# Designing a minibinder for a clostridial ribonuclease H1 domain protein

The target is a ribonuclease H1 N-terminal domain-containing protein from Clostridia, possibly just one domain of it. Its site combines helical residues between E93 and F121 with strand and loop residues between L85 and P91.

Target sequence: MTKSKAKKWYAIKDGKGVKNKILTSWTECEKLVKGYPAIYKSFKSEEEAKQYLFQIKDTDIPEVRKIYKKGRECKEKRKSTTKPLNGVRIPNELYEIIEQKANRDNVKIEKLVIEALQMVFE

Starting binder, 78 residues: SDEREEEIRRLYRRLDELAERTATPAIIIINRAVAYNMAGPKMKGALSAREQQRALARLHREFVREKRRLLDEIRALQ

Every structure and binding verdict here comes from computation, not experiment. Each step edits the template, meaning the best design so far. Edited residues belong to the binder, and the residues they touch belong to the target.

## Step 1

Problem: In binder helix 2, Q53 hydrogen-bonds to the R89 backbone and F63 rests on E93. Does Q53→E/F63→Y affect binding?

Solution: It seems to: predicted binding improves, and this becomes the template. E53 has no lasting contact, while Y63 spans E93, L94 and I97. That broader packing may explain the gain, though neither edit is tested alone.

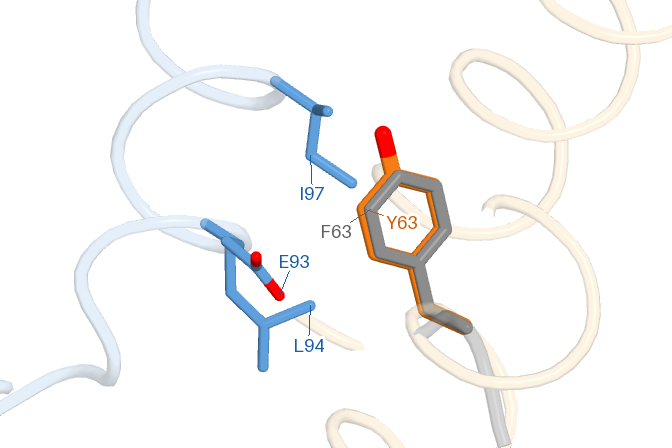
F63→Y beside target E93, L94 and I97, with the old side chain gray, the new one orange and target residues blue. Dashes in these pictures mark polar contacts in a single prediction; the discussion ignores those that don't recur across predictions.

## Step 2

Problem: In binder helix 1, I28 has no steady partner, while N31 touches A116 and L117 and hydrogen-bonds to the V113 backbone. Is the binder improved by I28→M/N31→A?

Solution: It appears so, by a large predicted margin, and both edits are kept. M28 reaches A116, and A31 still meets A116 and L117. This hydrophobic patch probably suits nonpolar side chains better than an amide.

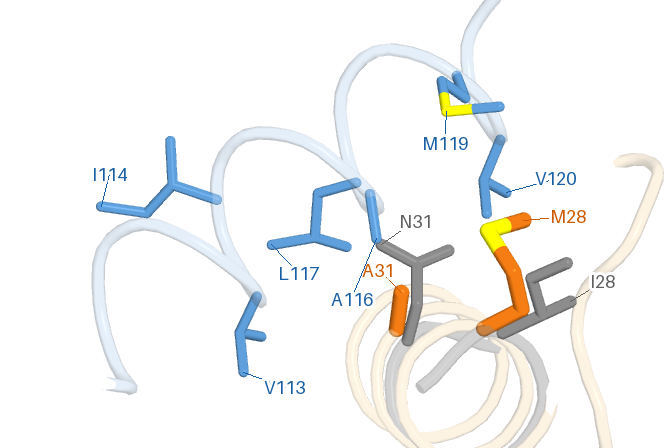
I28→M/N31→A near target V113, A116 and L117.

## Step 3

Problem: I30 contacts L85, I90 and V113, A33 grazes V88, and G45 grazes V120. Does the binder bind better with I30→V/A33→L/G45→N?

Solution: Yes, it is predicted to, and all three edits enter the template. V30 retains L85 and V113, L33 settles against V88, and N45 has no stable contact. Fuller packing on the target strand may help, but the edits cannot be separated.

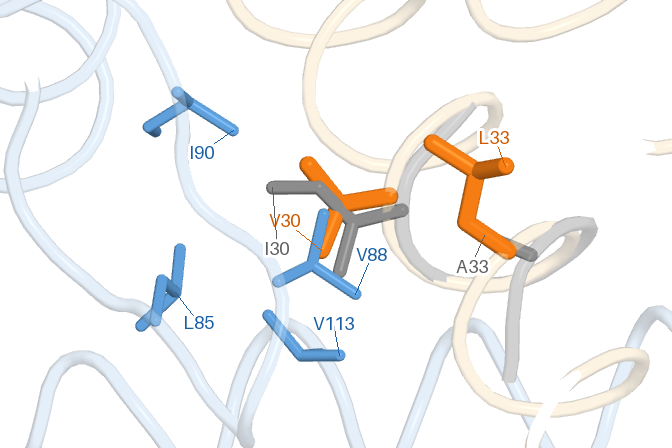
I30→V/A33→L near target L85, V88, I90 and V113, with the old binder overlaid on the new pose.

## Step 4

Problem: A19 and A23 lie against I97, and K67 brushes E96. Does A19→E/A23→G/K67→E leave binding unchanged?

Solution: No, predicted binding drops sharply, and the template stays. No reliable pose emerges. Glycine may loosen helix 1, and glutamate may sit poorly on the target's hydrophobic I97.

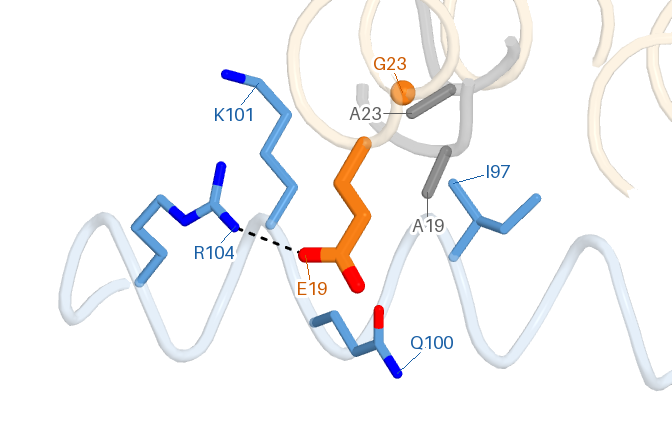
A19→E/A23→G near target I97, Q100, K101 and R104.

## Step 5

Problem: R9 makes no regular contact, and A23 touches I97. Does R9→G/A23→K affect binding?

Solution: It seems to: modelled binding weakens greatly, so the edits are dropped. The binder cannot be placed with confidence. Lysine may crowd a snug position, while glycine could destabilize the helix.

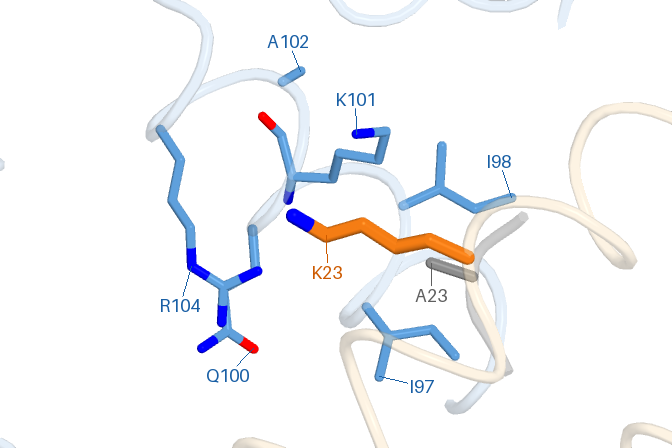
A23→K overlaid on the template pose, near target I97, K101 and R104.

## Step 6

Problem: I27 nestles among I98, K101 and L112, and Y63 covers E93, L94 and I97. Is the binder improved by I27→W/Y63→L?

Solution: It appears not; predicted binding is far worse, and the template stands. The pose is uncertain. Tryptophan plausibly overfills its space, and leucine gives up the broad aromatic face.

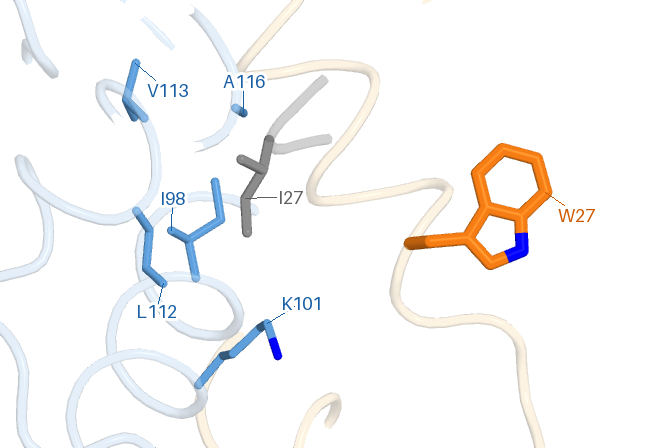
I27→W overlaid on the template pose, near target I98, K101 and L112.

## Step 7

Problem: I27 touches I98, K101 and L112, and L33 meets V88. Does the binder bind better with I27→Y/L33→M?

Solution: No, it is predicted to bind much worse, and neither edit is kept. No convincing complex forms in the model. A second loss with an aromatic at position 27 suggests limited room, although both cases include another edit.

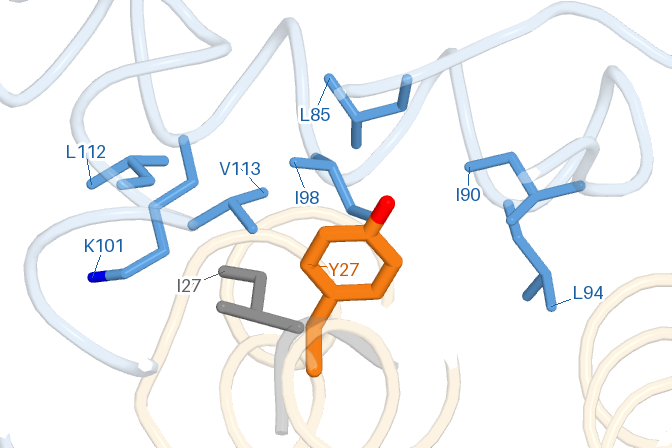
I27→Y overlaid on the template pose, near target I98, L112 and V113.

## Step 8

Problem: A19 rests on I97, and M38 just reaches L117. Does A19→E/M38→L leave binding unchanged?

Solution: No, computed binding goes down, so the template remains. Both new residues keep the old partners, so the contacts do not explain the loss. Placing a charge against target I97 is one possible cost.

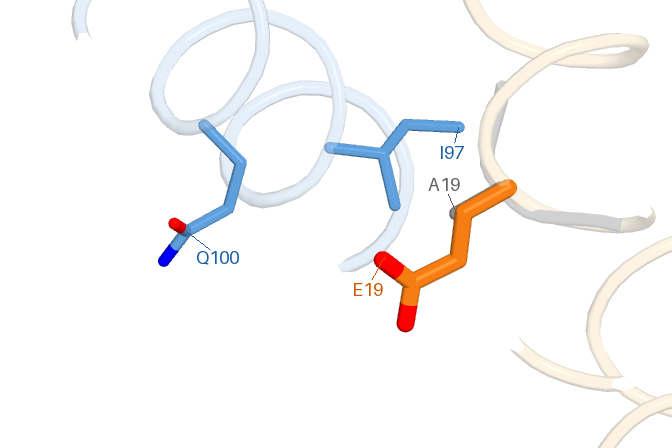
A19→E beside target I97 and Q100.

## Step 9

Problem: A23 contacts I97, and L56 lies across I90, P91 and L94. Does A23→E/L56→F affect binding?

Solution: It seems to: predicted binding weakens severely, and the variant is set aside. E23 gains a hydrogen bond to Q100 and a salt bridge with R104, while F56 trades I90 for E93 and I97. The binder shifts, pulling its A19 and T22 off target I97 and its A26 off I98. The new bonds apparently cannot repay the disturbed packing.

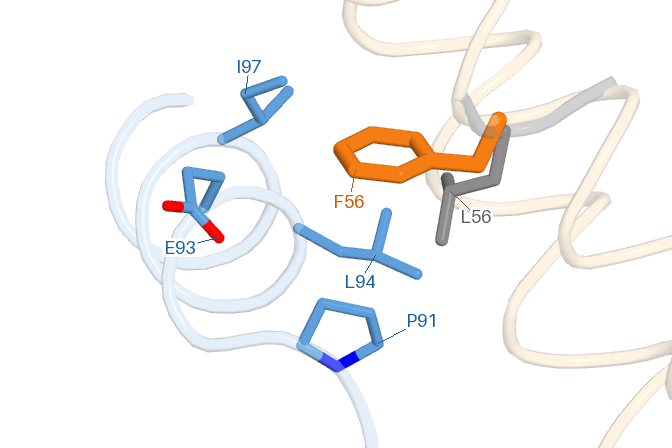
L56→F near target P91, E93, L94 and I97, with the old binder overlaid on the new pose.

## Step 10

Problem: D16 skims Q100, while H60 touches P91, E93 and L94 and hydrogen-bonds to E93. Is the binder improved by D16→S/H60→D?

Solution: It appears not; modelled binding worsens, and the template holds. S16 has no steady partner, and D60 keeps P91 and L94 but loses E93. The missing hydrogen bond may matter, even though binder K67 now forms a salt bridge with target E93.

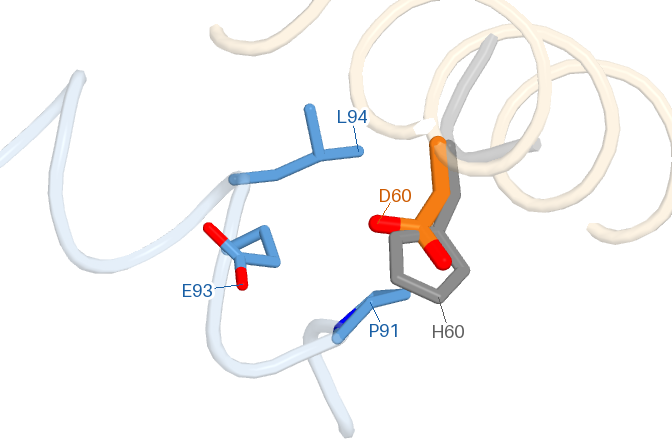
H60→D beside target P91, E93 and L94.

## Step 11

Problem: A19 and Y63 both touch I97, and Y63 also meets E93 and L94. Does the binder bind better with A19→E/Y63→S?

Solution: No, the prediction is far worse, and both edits are discarded. There is no dependable pose. The loss exceeds that in step 8, which shares A19→E, suggesting that removing the tyrosine ring adds to the damage.

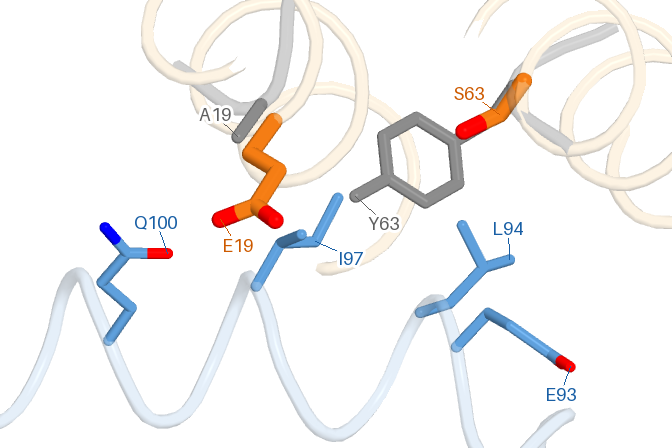
A19→E/Y63→S overlaid on the template pose, near target E93, L94, I97 and Q100.

## Step 12

Problem: L56 contacts I90, P91 and L94, and V64 contacts E93. Does L56→M/V64→L leave binding unchanged?

Solution: Yes, predicted binding is about the same, so the template is retained. M56 and L64 keep the same partners. Both positions seem to tolerate a similar nonpolar side chain.

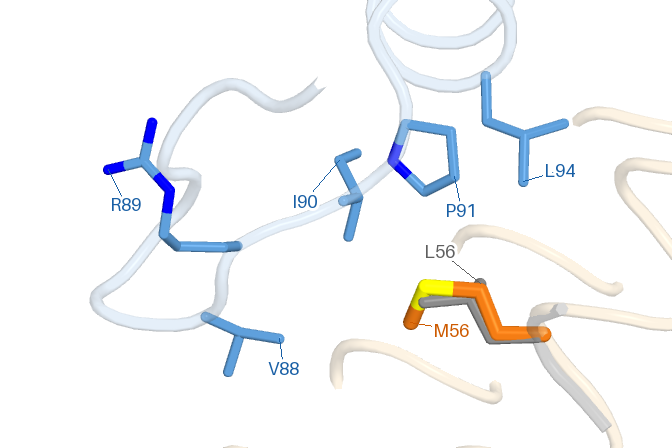
L56→M near target I90, P91 and L94.

## Step 13

Problem: D16 lightly touches Q100, and V30 sits against L85 and V113. Does D16→Y/V30→S affect binding?

Solution: It seems to: computed binding falls steeply, and the template stays. The binder's placement is unresolved. Serine probably serves this hydrophobic patch poorly, though the bulky tyrosine may contribute.

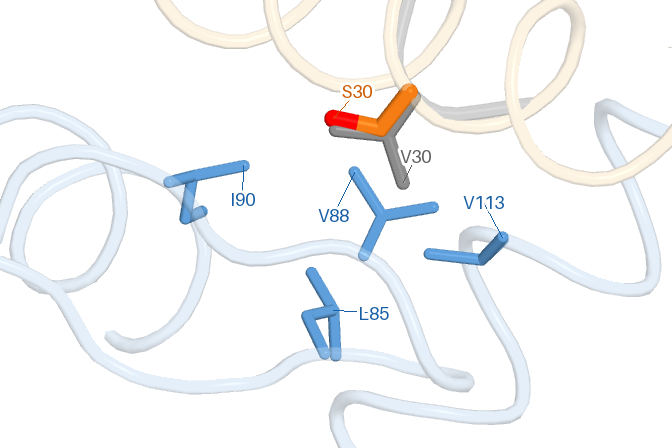
V30→S overlaid on the template pose, near target L85, V88, I90 and V113.

## Step 14

Problem: A19 touches I97, and V64 touches E93. Is the binder improved by A19→W/V64→R?

Solution: It appears not; predicted binding worsens greatly, and the edits are dropped. W19 spreads over I97, Q100 and K101, and R64 forms a salt bridge with E93. However, the pose moves: binder A23 loses I97, and binder Y63 loses E93 and L94. Tryptophan may be wedging the surfaces apart.

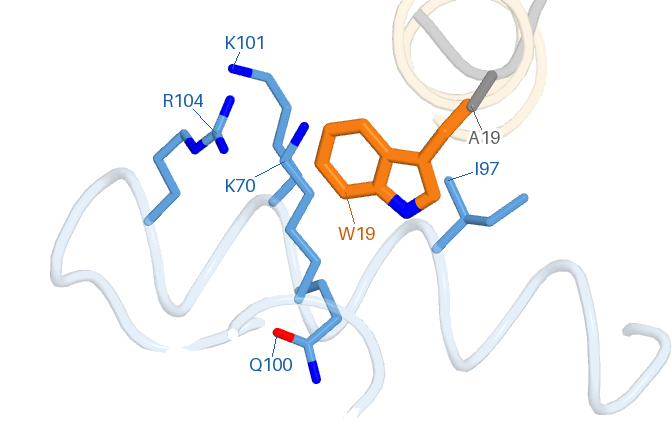
A19→W near target I97, Q100 and K101, with the old binder overlaid on the new pose.

## Step 15

Problem: V34 rests on N86, H60 touches P91 and L94 and hydrogen-bonds to E93, and V64 also meets E93. Does the binder bind better with V34→N/H60→D/V64→K?

Solution: No, it is expected to bind worse, and the template stands. N34 hydrogen-bonds to N86 and K64 still touches E93, but D60 puts its negative charge close to E93. Repulsion and the lost histidine bond may outweigh the gains, consistent with step 10.

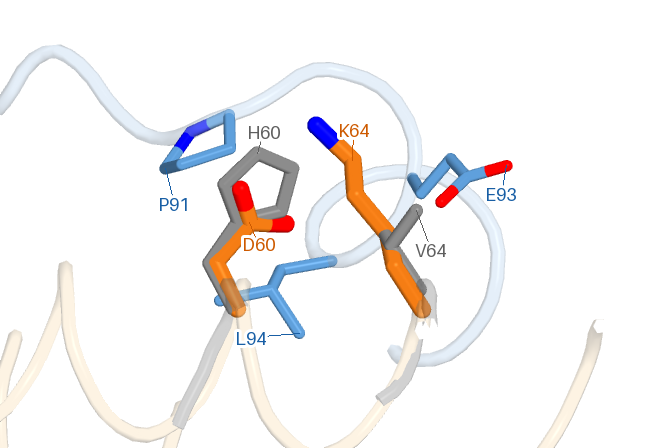
H60→D/V64→K beside target P91, E93 and L94.

## Step 16

Problem: A31 fits against A116 and L117, and Y63 against E93, L94 and I97. Does A31→M/Y63→W leave binding unchanged?

Solution: No, predicted binding goes far down, and neither edit is kept. No trustworthy pose is found. Both side chains grow, and either could overcrowd the interface.

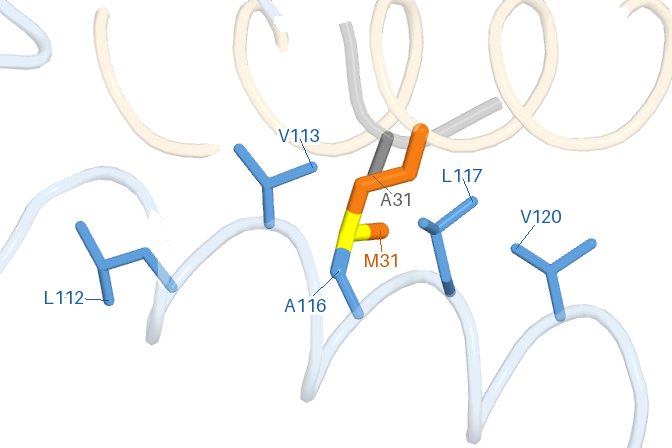
A31→M near target V113, A116 and L117.

## What this target wants

The best design is the template from step 3, predicted to bind far better than the start. It carries I28→M/I30→V/N31→A/A33→L/G45→N/Q53→E/F63→Y.

Final sequence: SDEREEEIRRLYRRLDELAERTATPAIMIVARLVAYNMAGPKMKNALSAREQERALARLHREYVREKRRLLDEIRALQ

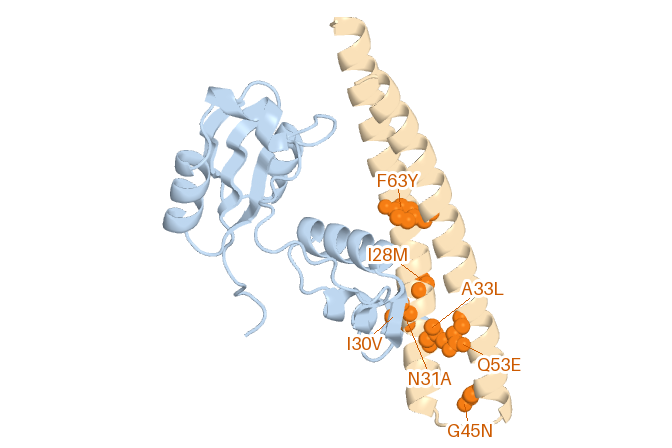
The final complex, with the target pale blue, the binder pale orange and side chains that differ from the start as orange spheres.

The predictions favor a close-fitting, largely nonpolar face, although grouped edits make each preference an inference. On binder helix 1, they favor alanine at 19 and 23 against target I97, isoleucine at 27 against I98 and L112, and methionine at 28 with alanine at 31 around A116. Aliphatic residues at 30 and 33 cover target L85, V113 and V88.

On binder helix 2, they favor leucine or methionine at 56 over target I90, P91 and L94, histidine at 60 bonded to E93, tyrosine at 63 across E93, L94 and I97, and valine or leucine at 64.

They disfavor charge or bulk at binder positions 19 and 23, glycine within helix 1, aromatics at 27, serine at 30, a long side chain at 31, aspartate at 60, and leucine, serine or tryptophan at 63. Added salt bridges do not appear to make up for displaced hydrophobic packing.